The target is a secretion system C-terminal sorting domain-containing protein from Flavobacteriaceae.

Target sequence: MKKIYILFLMTFCLLVSAQEKVVNLPMQNSNIPQIADFKLYPNPVADRTVYITTKENKAKDIVVYNIFGEVVLKQRLIAKQLNISKLIPGMYLMQVTENKKTVTRKLVVK

Starting nanobody, numbered sequentially along the chain: QVQLVETGGGLVQPGGSLRLSCTASGFDFGNSILTWYRQAPGKQRELVAVIFPGLGFTNYTDSVRGRFTISRDNTKNMVYLQMNSLKPEDTAVYYCNVRGNSSWGQGTQVTVSS

This is the structural model for those sequences.
């Protein structure tokens, strides 16, 4: 009878240790924010209008920065067409957020 | 709440080098634009360097281009400024920041003197 309790206690300790390993695995949520089928075109752009499309094509928060990181355009975009007529020729960095996922792309305005 | 702690400043001779570090917390570091600014006595704070997320695009004010290098470590939430070929006109308090944040840390003093 005592040997059965010892074996049961040893087995229980092993099960607890296995659970601790499983419980202590930090779920590194590898939510690298990516937006499926993201397209920004034309790039370079000459006509002061760009198109932003994604697989989901939901509303997007658009922020455009100059090369010093200053905001030069900020817009919530429901359609796929973005008016960039405010932007002078040059290089910019566009940050697009859709459904809590964010991407950054280079934008070249001719 | 955004917290920014600058370290690595000191006294250095002209032509010398320093590496500044900034420990950051309280925001989505990996998707943020990070900056270094400096403020010399009696002058306005000026942008020195910027680093973007993703592709890691960098830019610099003209007076430091080719001498200073901004970098980031997203695993440690740190931004760095490597300063080479230091000149007396680089003497300032240096601040890191994140774009969109209006609060500043204590900064770190850099003094370039013969």
């Amino acid at each position: 009878m005592k040997k059965i309790y010892i074996l049961f206690l040893m087995t229980f300790c092993l099960l607890v240790s296995a659970q601790e390993k499983v419980v202590n695995l930090p779920m590194q949520n590898s939510n690298i924010p990516q937006i499926a089928d993201f397209k920004l075109y034309p790039n370079p752009v000459a006509d002061r209008t760009v198109y932003i499309t994604t697989k989901e094509n939901k509303a997007k928060d658009i922020v455009v920065y100059n090369i010093f990181g200053e905001v030069v355009l900020k817009q919530r975009l429901i359609a796929k067409q973005l008016n960039i007529s405010k932007l002078i020729p040059g290089m910019y960095l566009m940050q697009v957020t859709e459904n809590k996922k964010t991407v950054t792309r280079k934008l070249v305005v001719k | 709440q955004v917290q920014l702690v600058e370290t690595g400043g000191g006294l250095v001779q002209p032509g010398g080098s320093l590496r500044l570090s900034c420990t950051a917390s309280g925001f989505d570091f990996g998707n943020s634009i990070l900056t270094w600014y400096r403020q010399a006595p009696g002058k306005q704070r000026e942008l020195v360097a910027v680093i973007f997320p993703g592709l890691g695009f960098t830019n610099y004010t003209d007076s430091v281009r080719g001498r200073f290098t901004i970098s980031r470590d997203n695993t440690k939430n740190m931004v760095y400024l490597q300063m080479n070929s230091l000149k007396p006109e680089d003497t300032a308090v240096y601040y890191c920041n994140v774009r969109g944040n209006s609060s500043w840390g204590q900064g770190t003093q850099v003094t370039v003197s013969s």

Every structure and outcome described here is a computed prediction, and none rests on a binding measurement.

## Mutant V50T

V50T, in the binder's CDR2, lowers predicted affinity. The valine packs against F68 in a target loop, whereas the mutant cannot be placed on the target with confidence. Threonine has nearly the same shape but trades a methyl for a hydroxyl, which suggests that this contact needs a nonpolar surface. The starting sequence remains the working design.

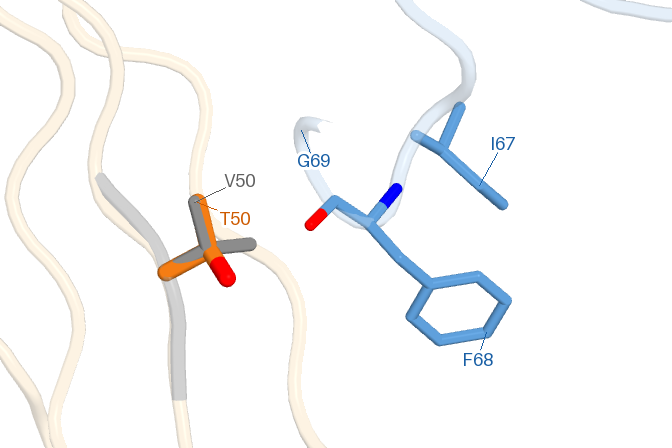
V50T is overlaid on the earlier pose near target I67, F68 and G69, with the old side chain gray, the new one orange and target residues blue. Each close-up shows one of several predicted models, with close polar atoms joined by dashes; a bond that most other predictions lack is treated as absent in the text.

## Mutant F57Y/R99S

Computed binding goes down with F57Y/R99S, and no reliable pose emerges. In the working design, F57 of CDR2 rests on the target's I67, M91 and L93, while R99 of CDR3 hydrogen-bonds to the backbone of target F68 and G69. Tyrosine brings a hydroxyl to a hydrophobic patch, and serine is probably too short to replace arginine. Either could be responsible, and neither is kept.

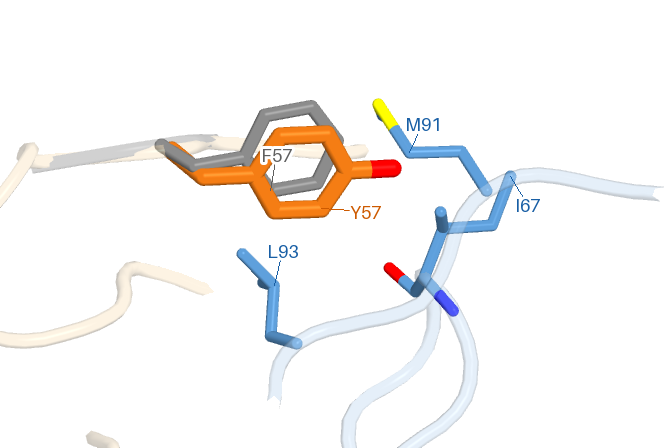
F57Y is overlaid on the earlier pose beside target I67, M91 and L93.

## Mutant F52M

The F52M mutant is less likely to bind, by the model, and is set aside. F52, in CDR2, lies against target Y65, I67, G69 and L93; with methionine, the binding mode is uncertain. A flexible chain, although hydrophobic, presumably cannot substitute for the broad, rigid face of the phenyl ring.

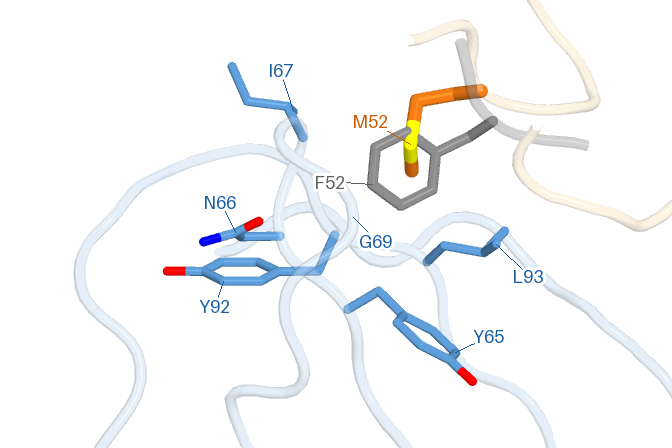
F52M is shown with target Y65, I67, G69 and L93.

## Mutant I33N/F52E

For I33N/F52E, predicted affinity is lower. The binder's I33, in CDR1, shares target Y65 with F52, and the mutant has no dependable pose. Placing an amide and a carboxylate on this largely nonpolar surface would probably cost both packing and hydration, though their separate effects are unknown. Both mutations are dropped.

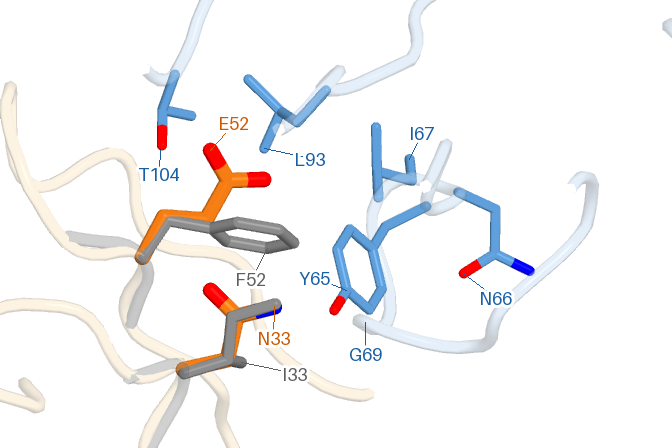
I33N/F52E is overlaid on the earlier pose near target Y65, I67, G69 and L93.

## Mutant I33V/R99Y

Predicted affinity decreases with I33V/R99Y, and the complex is no longer modelled confidently. Valine offers target Y65 less surface than isoleucine does, and tyrosine lacks the guanidinium group with which arginine can donate hydrogen bonds to the target backbone at F68 and G69. The loss could come from either, and the working design is unchanged.

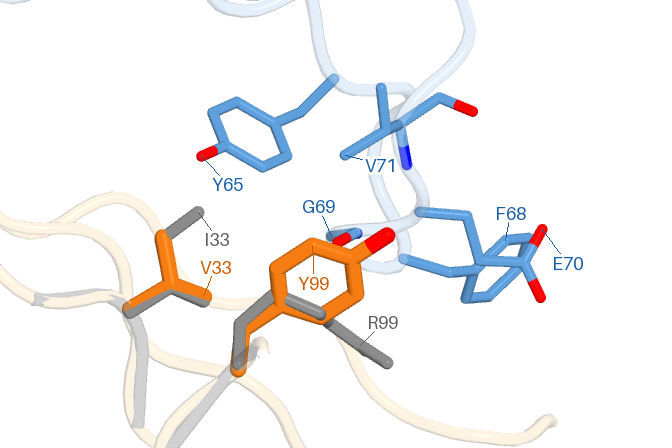
I33V/R99Y is overlaid on the earlier pose with target Y65, F68 and G69.

## Mutant L55V

With L55V, in CDR2, predicted affinity is much higher. The leucine has no persistent contact with the target, whereas valine grazes T104 and K106 on a target strand, and the binder shifts its pose. Such light contact hardly explains so large a gain; the compact, branched side chain may instead let the loop settle more favorably. This mutant becomes the working design.

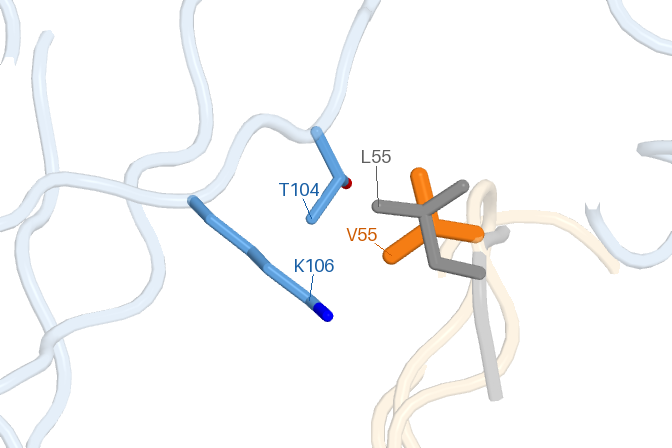
L55V is shown beside target T104 and K106.

## Mutant F52Y/G54N

Computed binding goes down sharply for F52Y/G54N, leaving no trustworthy pose. The binder's F52 now packs on target Y65, G69 and L93, where an added hydroxyl may find neither room nor a partner. G54 makes no steady contact, but glycine permits backbone conformations that CDR2 may need. The two effects cannot be separated, and the pair is discarded.

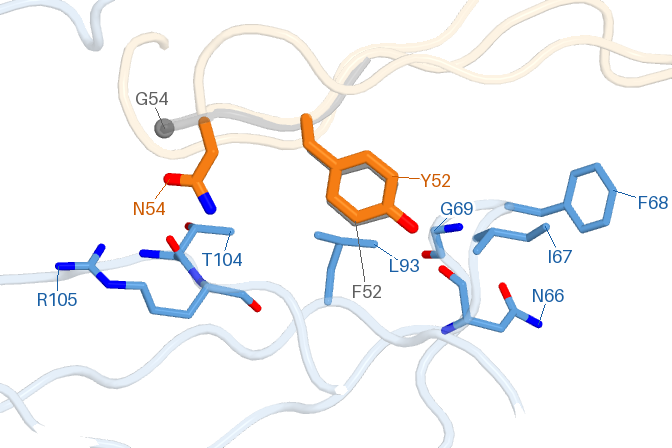
F52Y/G54N is overlaid on the earlier pose near target I67, G69, L93 and T104.

## Mutant V50D

V50D makes the nanobody far less likely to bind, by the model, and is not retained. Valine's packing on target F68 gives way to an uncertain pose. Aspartate would set a charge against the aromatic ring, so this result, like that for threonine, points to a need for a nonpolar side chain.

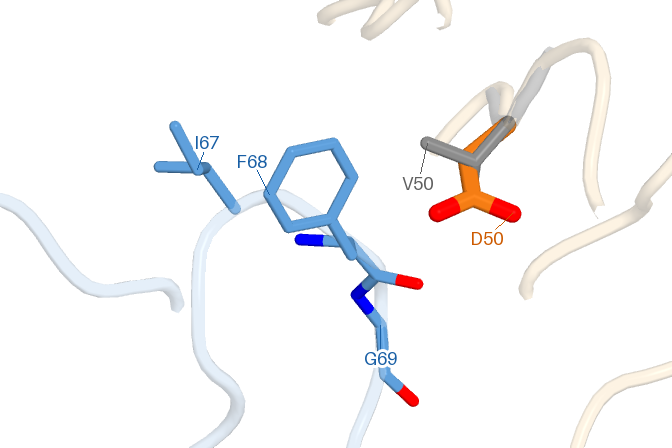
V50D is overlaid on the earlier pose beside target I67, F68 and G69.

## Mutant V50Y/N59Y

Predicted affinity is much lower for V50Y/N59Y, which cannot be docked reliably. Both original CDR2 residues touch target F68, and N59 also packs on target I67 and hydrogen-bonds to its backbone. The tyrosines may crowd this loop, and the asparagine's amide is lost as well. Neither is tested alone, and neither is carried forward.

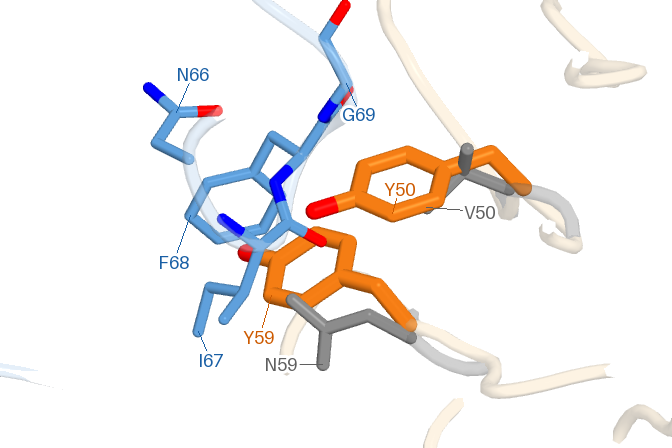
V50Y/N59Y is overlaid on the earlier pose with target I67, F68 and G69.

## Mutant I33L/G54Y

I33L/G54Y brings a large decrease in predicted affinity, with no convincing pose. The binder's I33 sits against target Y65 and G69, and leucine, branching farther from the backbone, may fit there less well. Alternatively, a bulky tyrosine in place of the non-contacting G54 may distort CDR2. The working design stays as it is.

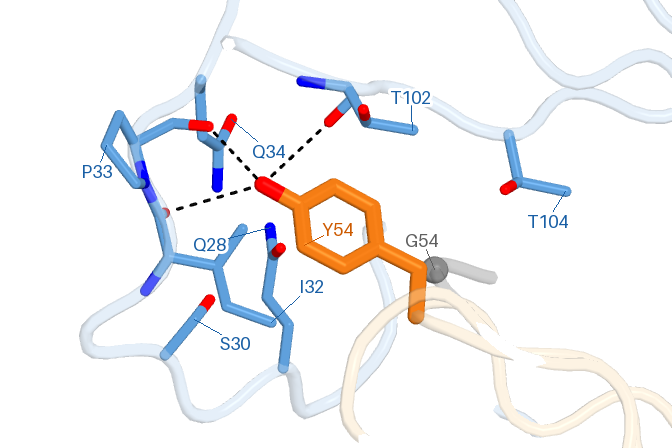
G54Y is shown near target I32, P33, T102 and T104.

## Mutant P53F

Computed binding goes down with P53F, in CDR2. The proline brushes target Q95 and T104, but phenylalanine finds no lasting contact, and the pose moves. Binder N31 gains a hydrogen bond to the backbone of target T102, and V55 packs on target T104, yet R99 loses its hydrogen bond to target F68 and its packing on G69. These losses, perhaps along with the loss of proline's rigidity, appear to outweigh the gains, so proline stays.

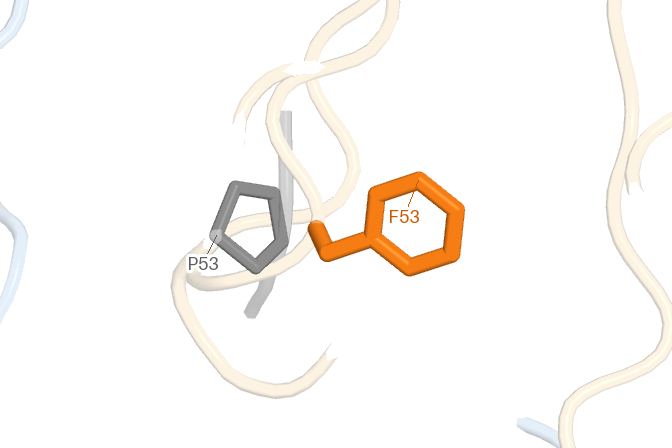
P53F is shown with the old binder laid onto the new pose and no target residue close enough to draw.

## Mutant G30D/G56D

Predicted affinity increases with G30D/G56D. In CDR1, G30 barely reaches target I32, and D30 has no steady contact. In CDR2, D56 lightly touches target K106, where glycine had no stable partner. The backbone of binder P53 also gains a hydrogen bond to target T104, and V55 packs on that threonine. Attraction between aspartate and lysine may draw CDR2 toward this strand, although neither mutation is isolated. Both enter the working design.

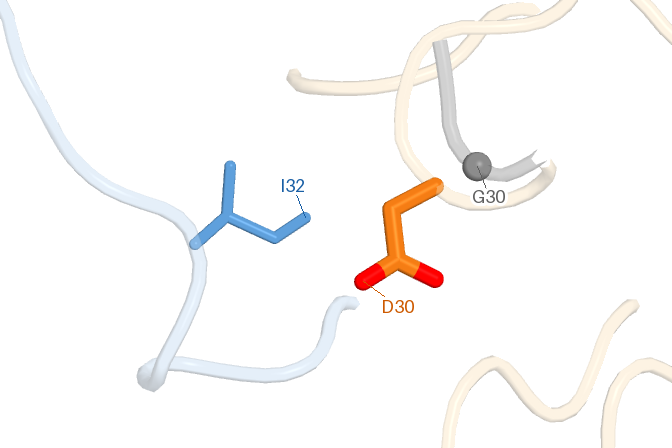
G30D is shown near target I32.

## Mutant F52T

With F52T, predicted affinity decreases steeply and the pose becomes unreliable. Threonine is small and partly polar, and probably cannot span target Y65, G69 and L93 as the ring does. Together with the methionine result, this argues that position 52 needs phenylalanine's size and shape, and F52 is kept.

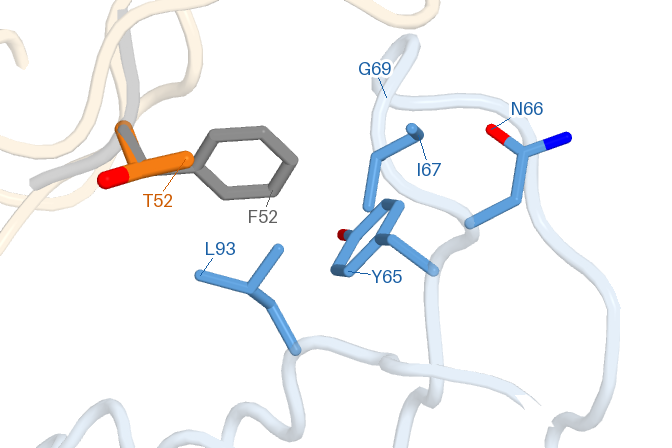
F52T is overlaid on the earlier pose among target Y65, I67, G69 and L93.

## Mutant D30G/V55A

The D30G/V55A mutant is much less likely to bind, by the model. Binder position 30 has no steady contact with either residue. At position 55, valine's packing on target T104 is replaced by alanine's faint touch on L93. Binder F52 picks up target I67, but the hydrogen bond from the P53 backbone to T104 disappears. The contacts suggest that alanine is too small to hold CDR2 against the strand, though D30G may contribute. Both mutations are rejected.

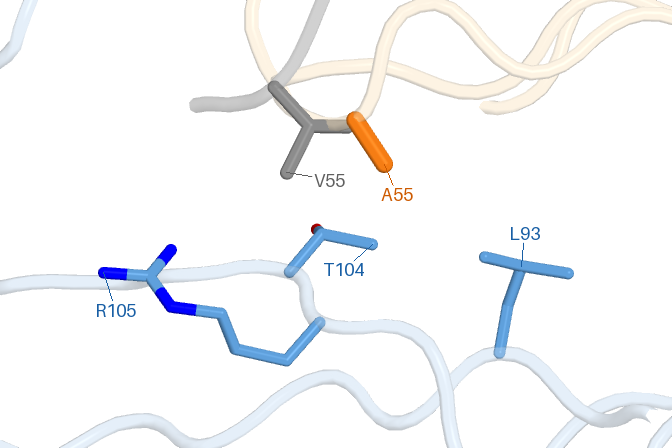
V55A is shown with target L93, T104 and R105.

## Mutant N59A

Computed binding goes down greatly with N59A, and no confident pose remains. Alanine cannot make asparagine's side-chain hydrogen bond to the backbone of target I67, and it offers less surface to I67 and F68. This single mutation suggests that N59 is an important anchor on the target loop, and the working design retains it.

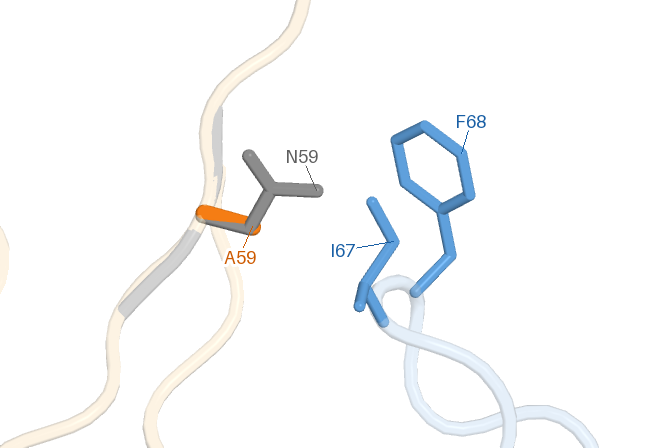
N59A is overlaid on the earlier pose beside target I67 and F68.

## Mutant V55H/F57K

For V55H/F57K, predicted affinity is far lower and the binder's placement is uncertain. V55 packs on target T104, while F57 covers target I67, M91, L93 and K106. Histidine is larger and more polar than valine, and lysine would put a positive charge on a hydrophobic patch next to K106. Either mismatch could account for the result, and the mutant is abandoned.

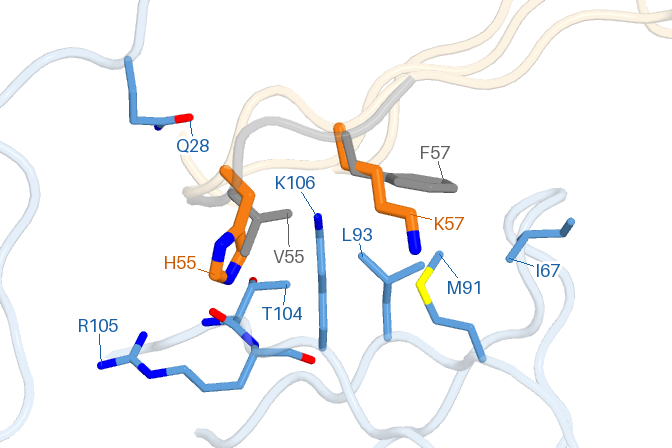
V55H/F57K is overlaid on the earlier pose with target I67, M91, L93, T104 and K106.

## Mutant I33D/V55T

I33D/V55T lowers predicted affinity greatly and yields no secure pose. Aspartate puts a charge where isoleucine packs on target Y65, and threonine adds a hydroxyl where valine meets target T104. Both make a nonpolar contact more polar, but their individual costs are unresolved. The working design keeps I33 and V55.

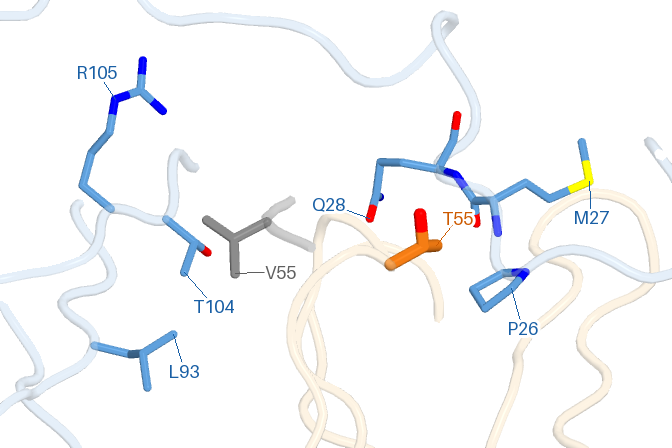
V55T is overlaid on the earlier pose near target L93, T104 and R105.

## Mutant T58S/S102D

Predicted affinity is higher with T58S/S102D. Neither binder position, 58 in CDR2 or 102 in CDR3, contacts the target steadily before or after mutation, so the contacts do not explain the gain. An indirect effect on loop conformation or overall charge is possible. Both mutations join the working design.

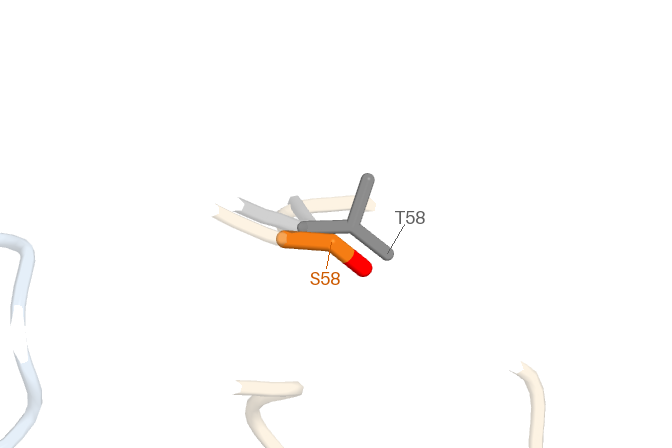
T58S is shown with no target residue close enough to draw.

## What the predictions favor

The best design overall is G30D/L55V/G56D/T58S/S102D, which has a confidently modelled interface and much higher predicted affinity than the starting nanobody.

Final sequence: QVQLVETGGGLVQPGGSLRLSCTASGFDFDNSILTWYRQAPGKQRELVAVIFPGVDFSNYTDSVRGRFTISRDNTKNMVYLQMNSLKPEDTAVYYCNVRGNDSWGQGTQVTVSS

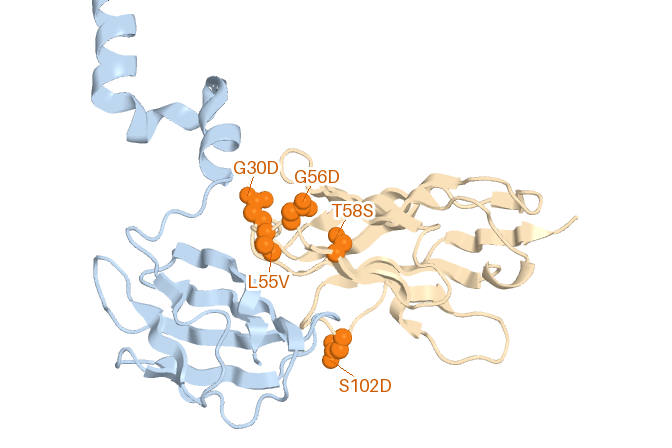
The final complex is shown with the target pale blue, the binder pale orange and the side chains that differ from the start as orange spheres.

The predictions favor a nonpolar binder surface over the target's I67–G69 loop and the neighboring strand residues Y65, M91 and L93. Phenylalanine suits binder position 52, against Y65, G69 and L93, and a small hydrophobic valine suits position 50, which joins framework L47 on target F68. Binder N59 and R99 add hydrogen bonds to the backbone of the same loop, and N31 forms a backbone hydrogen bond to target Q95. Single mutations support keeping V50, F52 and N59. The case for I33, F57 and R99 rests on their contacts and on double mutants, as does the case for the flexible G54 on double mutants alone.

Along the target strand bearing T104 and K106, the model favors proline at binder position 53, whose backbone bonds to T104, and a compact, branched, nonpolar valine at 55. An acidic residue at 56, near K106, is compatible with higher predicted affinity, although its own contribution is unproven.

The changes to avoid are polar or charged groups on the hydrophobic contacts, smaller or more flexible replacements for F52, loss of the N59 amide, and bulky rings at 53 and probably 54. The gains in computed binding all come from positions that initially make little or no contact, with the central contact residues left intact.